Designing a nanobody against the sigma-G inhibitor Gin

A leucine on a loop of Gin, flanked by acidic residues, sat beneath three hydrophobic side chains of the starting nanobody. Gin is a Bacillales protein that inhibits the sporulation factor sigma-G.

Target sequence: MTSIIDRMISINNYKNKVKWCVICDQGWVEILKEAKSNKLILCCSECESTWEHPNYVHNAEKASSTDELLVEPDDDEIKHWEKYIIER

Starting nanobody: EVQLVESGGGLVQPGGSLRLSCAASGFTDNSYIMAWFRQAPGKEREGVSGIWVPDDITYYADSVKGRFTISSDNAKNTVYLQMNSLRPEDTAVYYCARDRRKILRFYDESYYDYWGKGTLVTVSS

Here is the predicted structure of the unmutated complex.
């Protein structure tokens, strides 16, 4: 990252976006992975609200939270959820 | 109030070693991400190393792998960066930073809300 524009692009370049967050209205819900369990999870990168499955991300009442470290999954790990990704 | 204070910078010859410390105070979170960034004169600030506490999961930039080691001492609320085999290109102001969020994006400084003032490391003959 060598310029302000490159950093702004990196900041706004969410991978694996599923839905604009219905909780905070400030960011994208992404497919992420719990580092310890390797379990996939939906998480808003701004407010960190979580969902267990992409089908639930529209439902604020199904939102939860986690204390686990989240990391970006590999493309192979999310293959069965690729149909939920709006844009790469 | 929350505070991060770096120490341990200085002048060292190429091939030498330094250990930087980042002492944290006022934070109440039991789990967090701490990272070291550096900024050389005329360059953009870049990520050096990161650690997820308390599990001590660590990350390094390719340019420092094998030479730098990040670690934590939770009893002292302190994170360390052991820098070995130092090179002139390691000359920079080193900053510690703390992310309140739990998504690891180690290289992206915009995800870090809390920053120290920095400590200067000069590697020169």
């Amino acid at each position: 990252m060598t310029s302000i524009i490159d950093r702004m692009i990196s900041i706004n370049n969410y991978k694996n976006k599923v839905k604009w967050c219905v909780i905070c209205d400030q960011g994208w819900v992404e497919i992420l992975k719990e580092a310890k369990s390797n379990k996939l999870i939906l998480c808003c990168s701004e407010c960190e609200s979580t969902w267990e499955h992409p089908n639930y991300v529209h439902n604020a009442e199904k939102a939860s939270s986690t204390d686990e470290l989240l990391v970006e999954p590999d493309d192979d790990e999310i293959k069965h959820w690729e149909k939920y990704i709006i844009e790469r | 109030e929350v505070q991060l204070v770096e120490s341990g910078g200085g002048l060292v010859q190429p091939g030498g070693s330094l250990r930087l410390s980042c002492a944290a105070s006022g934070f109440t979170d039991n789990s967090y991400i701490m990272a070291w960034f550096r900024q050389a004169p005329g360059k953009e600030r870049e990520g050096v190393s990161g650690i997820w506490v308390p599990d001590d999961i660590t990350y390094y930039a390719d340019s420092v792998k094998g030479r730098f080691t990040i670690s934590s001492d939770n009893a002292k609320n302190t994170v360390y960066l052991q820098m070995n085999s130092l090179r002139p290109e390691d000359t920079a102001v080193y900053y510690c930073a703390r992310d309140r969020r739990k998504i690891l994006r180690f290289y992206d400084e915009s995800y870090y809300d809390y920053w120290g003032k920095g400590t200067l490391v000069t590697v020169s003959s």

Numbering runs sequentially along each chain, not by an antibody scheme. The structures and all effects on binding came from computational prediction, not from measurement.

That leucine was L69, covered by the binder's I33 in CDR1 and W52 and I57 in CDR2. Nearby, binder D55 made a salt bridge with target K36. In CDR3, K102 and L104 hydrogen-bonded backbone to backbone with target L70, I103 lay against target L32, S45 and L70, and R105 paired with target E30 and E72. Each new design was made from the best so far, the working design, and compared with it.

(1) Changing Y to N at position 32 improved predicted binding. This CDR1 position had no lasting contact with Gin in either form. Binder K102 gained a salt bridge with target E48, so the effect may have been indirect. This became the working design.

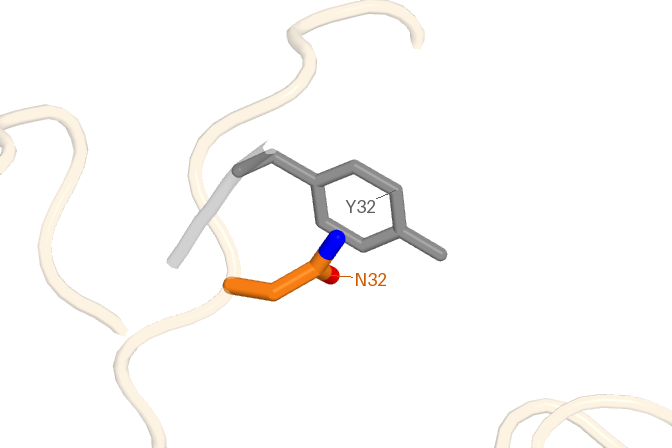
Y to N at position 32, with no target residue near enough to draw; close-ups show old side chains in gray, new ones in orange and target residues in blue. In every panel, a dashed line is a polar contact in that particular model; the discussion ignores those that don't recur across predictions.

(2) Pairing W to Y at position 52 with Y to E at position 112 was predicted to be very harmful. The binder could no longer be placed reliably. W52 had rested on target L69, while Y112 in CDR3 had no persistent contact. Tyrosine's smaller ring may have covered the leucine less well, but the two effects could not be separated.

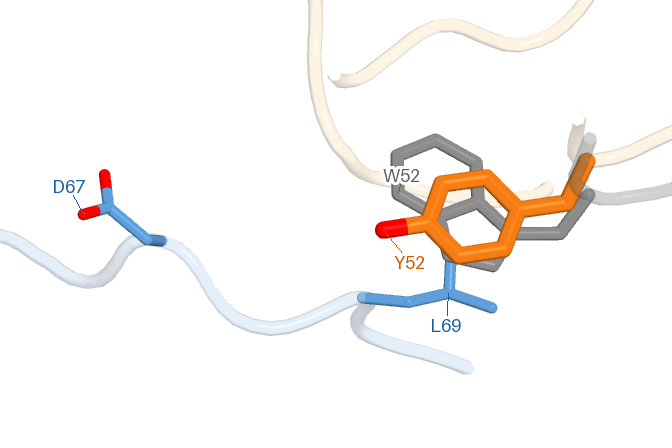
W to Y at position 52, with target D67 and L69.

(3) With I to V at position 57 and L to I at position 104, predicted binding was greatly reduced, and no dependable complex emerged. Valine shortened a side chain that had met target L69. Isoleucine put a branch next to the backbone that had bonded to target L70. Either change, conservative as it looked, could have disturbed the fit.

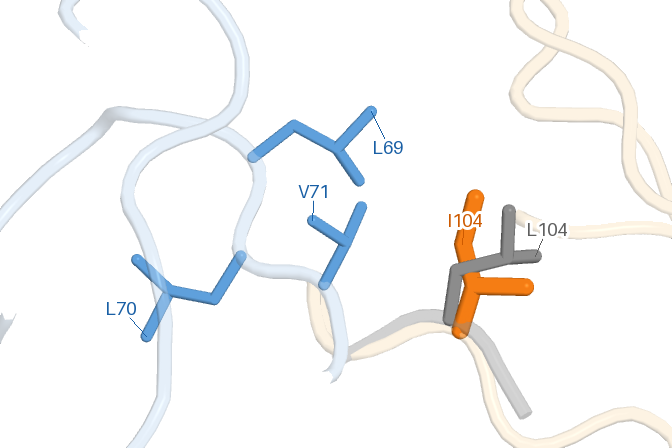
L to I at position 104, with target L69, L70 and V71.

(4) Y to K at position 59, in CDR2, was expected to reduce affinity. The tyrosine had only grazed target L69 and V71, and the lysine kept no regular contact. A flexible, charged side chain was probably a poorer neighbor for these hydrophobic residues than a ring.

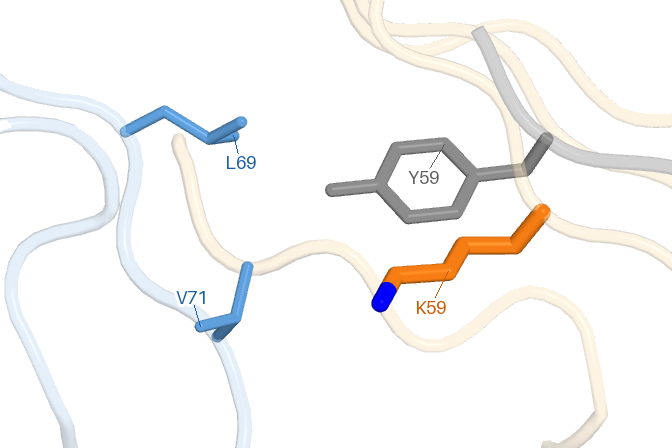
Y to K at position 59, with target L69 and V71.

(5) A design with K to Y at position 102 and I to K at position 103 was far inferior by the score. Its position on Gin was uncertain. K102 had paired with target E48 and lain along T66 and D67, while I103 had nestled against target L32, S45 and L70. The pair removed a positive charge from acidic surroundings and put one among leucines, both plausible costs.

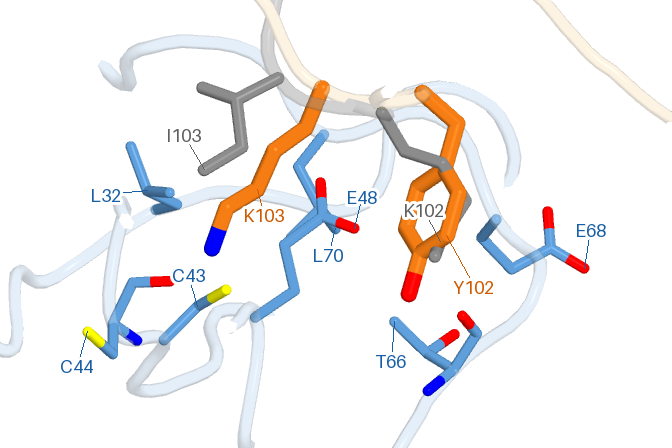
K to Y at position 102 and I to K at position 103, laid onto the earlier pose, with target residues including L32, E48 and L70.

(6) Together, R to K at position 101, L to W at position 104 and Y to G at position 112 reduced predicted binding. The binder shifted on the target. R101 had made a salt bridge with target E46 and a hydrogen bond to the S45 backbone; lysine kept only the contact with E48. W104 held the backbone bond to target L70 and added contact with L69, while position 112 stayed uninvolved. Losing arginine's branched set of hydrogen-bond donors was one possible cause.

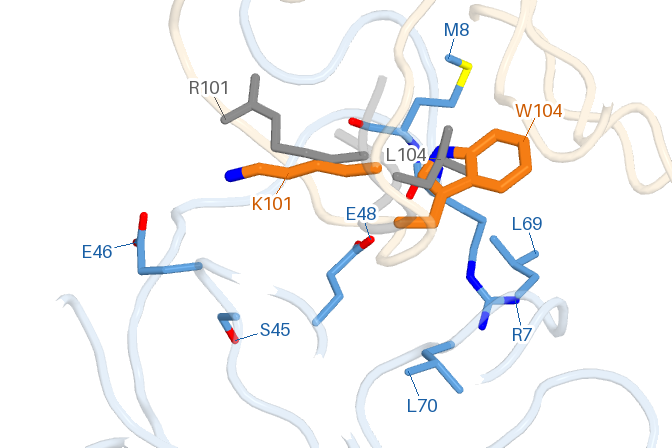
R to K at position 101 and L to W at position 104, with the old binder laid onto the new pose, near target S45, E46, E48, L69 and L70.

(7) D to Q at position 55 plus I to G at position 103 was expected to reduce affinity sharply. No trustworthy binding arrangement remained. Glutamine lacked the charge that had paired with target K36, and glycine had no side chain to set against target L32, S45 and L70. Both losses may have mattered.

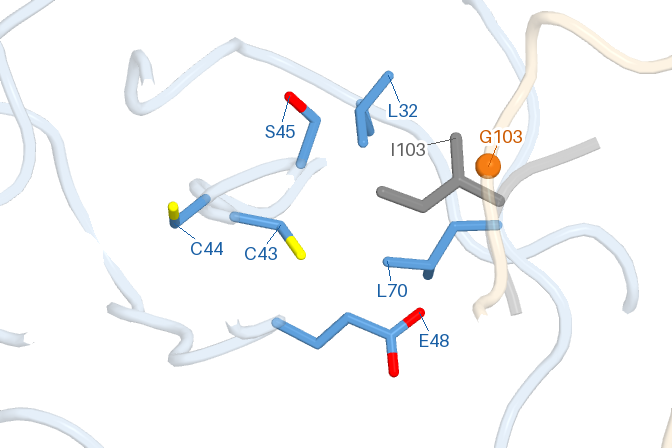
I to G at position 103, laid onto the earlier pose, with target residues including L32, S45 and L70.

(8) Predicted binding fell steeply with R to W at position 101, D to N at position 108 and Y to P at position 112. The modelled complex became unreliable. Tryptophan could not reproduce R101's salt bridge with target E46, and proline may have strained CDR3. D108 had merely brushed target N13. No single change could be blamed.

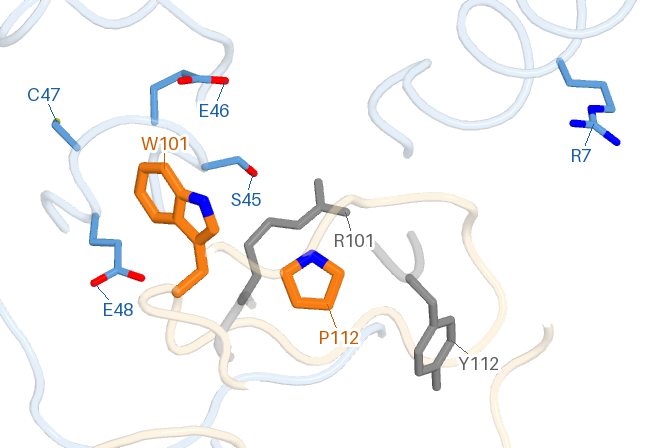
R to W at position 101 and Y to P at position 112, with target residues including S45, E46 and E48.

(9) Predicted binding rose steeply with D to S at position 99, L to F at position 104 and D to V at position 108. F104 kept the backbone bond to target L70 and laid its ring against L69. V108 just reached target N12, and position 99 made no stable contact before or after. Binder I103 gained contact with target C43 and a backbone hydrogen bond to E48, although K102 lost its salt bridge. Better packing and the removal of two negative charges near an acidic site may both have helped. All three changes entered the working design.

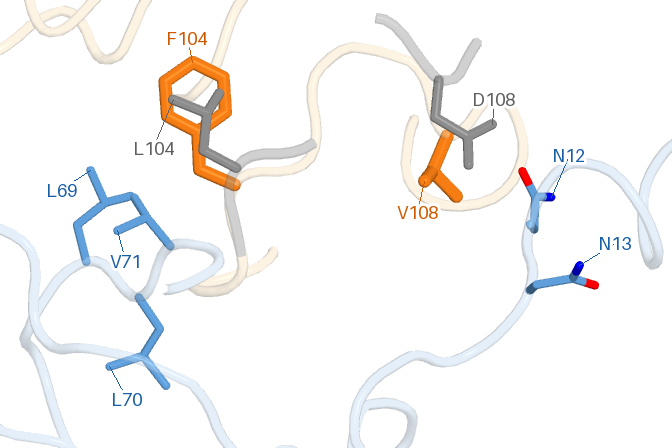
L to F at position 104 and D to V at position 108, with target N12, N13, L69, L70 and V71.

(10) Reverting F to L at position 104 was predicted to be harmful. Leucine still met target L69 and bonded to L70, and binder I57 regained contact with L69. However, I103 lost its contact with target C43 and its bond to E48. This isolated a benefit of phenylalanine, perhaps through how it seated the neighboring loop residues.

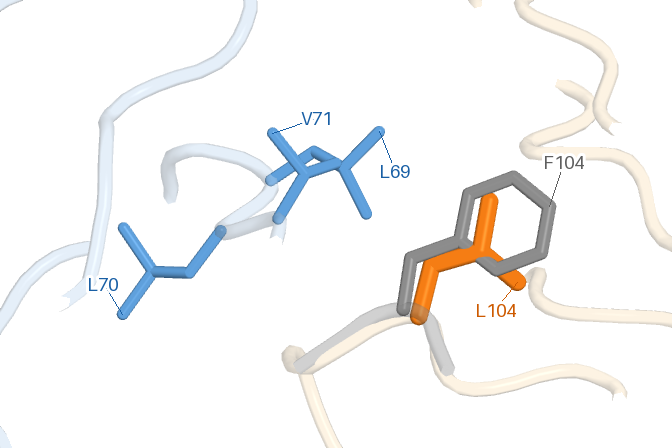
F to L at position 104, with target L69, L70 and V71.

(11) Combining F to L at position 104 with V to N at position 108 was inferior by the score. L104 kept its backbone bond but left target L69, which binder I57 again touched, and R105 lost packing against target E72. N108 skimmed target N12 as valine had. The outcome resembled design 10, so asparagine showed no clear cost of its own.

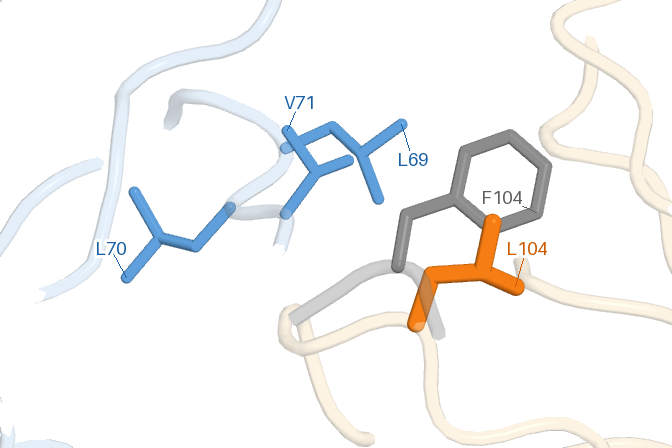
F to L at position 104, beside target L69, L70 and V71.

(12) F to L at position 104 with V to D at position 108 greatly reduced predicted binding. The main contact changes matched design 10, and D108 only grazed target I11. The larger loss therefore pointed to aspartate. Direct contacts did not explain it, though repulsion from Gin's acidic surface might. This design also retained S99, suggesting that serine alone had not produced the gain in design 9.

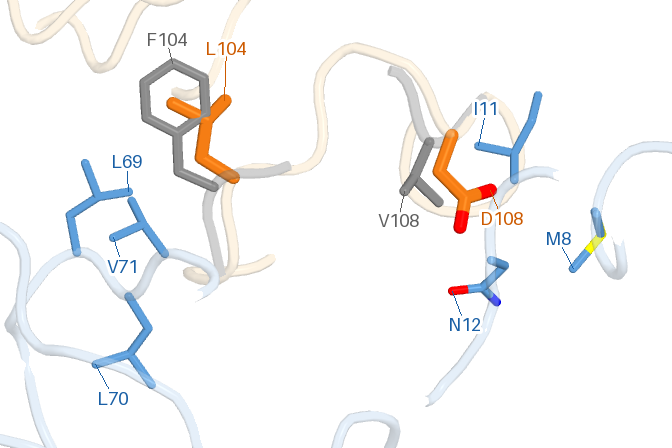
F to L at position 104 and V to D at position 108, with target residues including I11, N12, L69 and L70.

(13) W to I at position 52, D to S at position 55 and Y to H at position 107 were jointly predicted to be very harmful. I52 hardly reached target L69, S55 lost the salt bridge to K36, and H107 lacked the tyrosine's hydrogen bond to E72. Binder I103 also lost its bond to target E48. V108 gained contact with target N13, evidently too little to compensate.

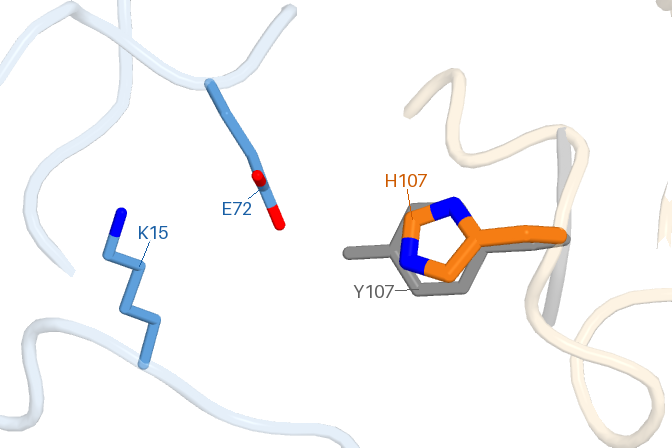
Y to H at position 107, with target K15 and E72.

(14) With K to R at position 102, F to L at position 104 and V to D at position 108, affinity was expected to fall. As in design 12, binder I103 lost its links to target C43 and E48, though D108 now lay against N13. R102 kept lysine's contacts and added a hydrogen bond to the backbone of target D67. Arginine was the only difference from design 12 and the loss was milder, so that bond may have helped. The working design kept K102.

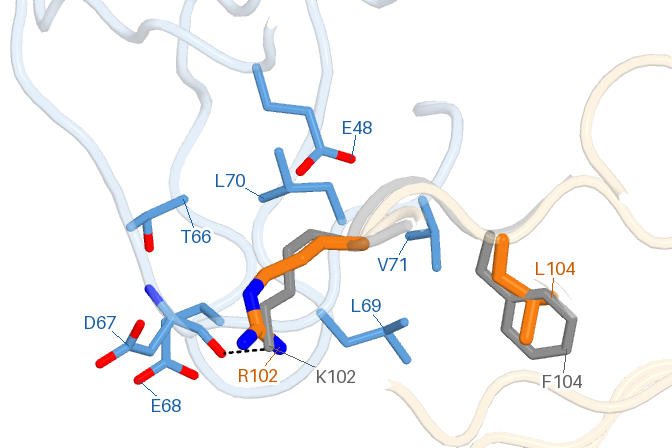
K to R at position 102 and F to L at position 104, with target residues including E48, D67, L69 and L70.

(15) N to S at position 30 together with V to A at position 53 was expected to enhance affinity. Neither position, in CDR1 and CDR2 respectively, held a contact with Gin before or after, so the contacts left the gain unexplained. Both changes were carried into the working design.

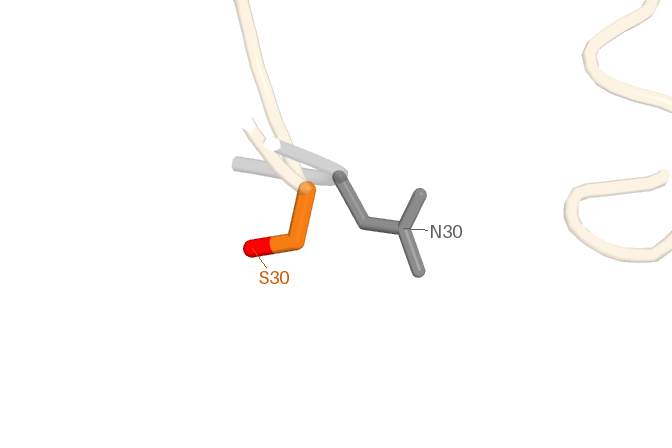
N to S at position 30, with no target residue near enough to draw.

(16) Y to F at position 107 alongside V to N at position 108 reduced predicted binding greatly. Without its hydroxyl, the ring lost both its hydrogen bond and its packing with target E72. N108 traded contact with target N13 for a bond to the I11 backbone. Binder R105 gained a bond to target S45 and I57 met L69, but positions 101 to 103 each lost an interaction with target E48. Since asparagine had cost little in design 11, the hydroxyl was the likelier cause, though it was never changed alone.

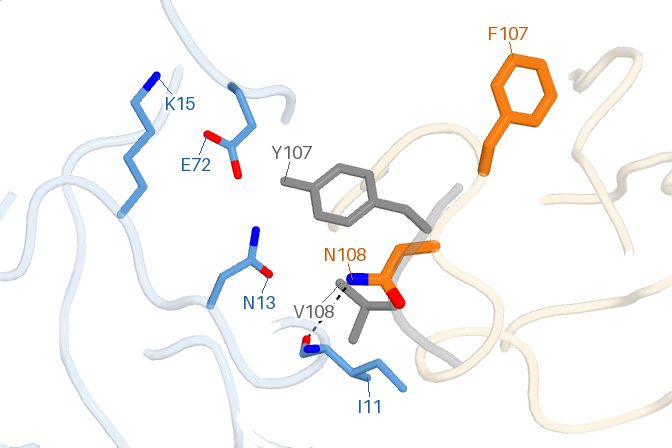
V to N at position 108 and Y to F at position 107, with target I11, N13, K15 and E72.

Design 15 was the best overall, with a confidently modelled interface and predicted binding far above the start. It carried S30, N32, A53, S99, F104 and V108.

Final nanobody: EVQLVESGGGLVQPGGSLRLSCAASGFTDSSNIMAWFRQAPGKEREGVSGIWAPDDITYYADSVKGRFTISSDNAKNTVYLQMNSLRPEDTAVYYCARSRRKIFRFYVESYYDYWGKGTLVTVSS

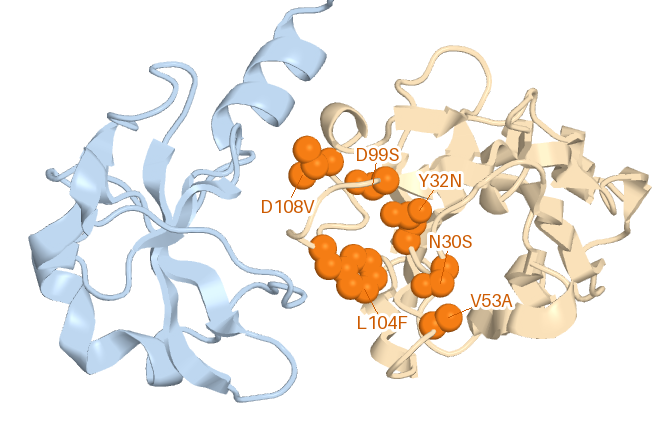
The final complex, with Gin in pale blue, the binder in pale orange and side chains that differ from the start as orange spheres.

On this target, the predictions favor a CDR3 that bonds to Gin's L70 through the backbone at positions 102 and 104, with hydrophobic side chains in the middle and positive charges on either side. Binder I103 fitted against target L32, C43 and L70. F104 covered target L69 and V71 and outperformed leucine, while I33 and W52 also enclosed L69 and Y59 was preferred to lysine.

Around that core, the predictions favor R101 facing target E46, lysine or possibly arginine at 102 beside E48 and D67, and R105 pairing with E30 and E72. They also support keeping the hydroxyl of binder Y107 for target E72, and D55 near target K36. The changes to avoid are an acid at 108, a smaller side chain at 52, a charge or glycine at 103, and replacement of R101 or Y107, although most of these were tested only alongside other changes.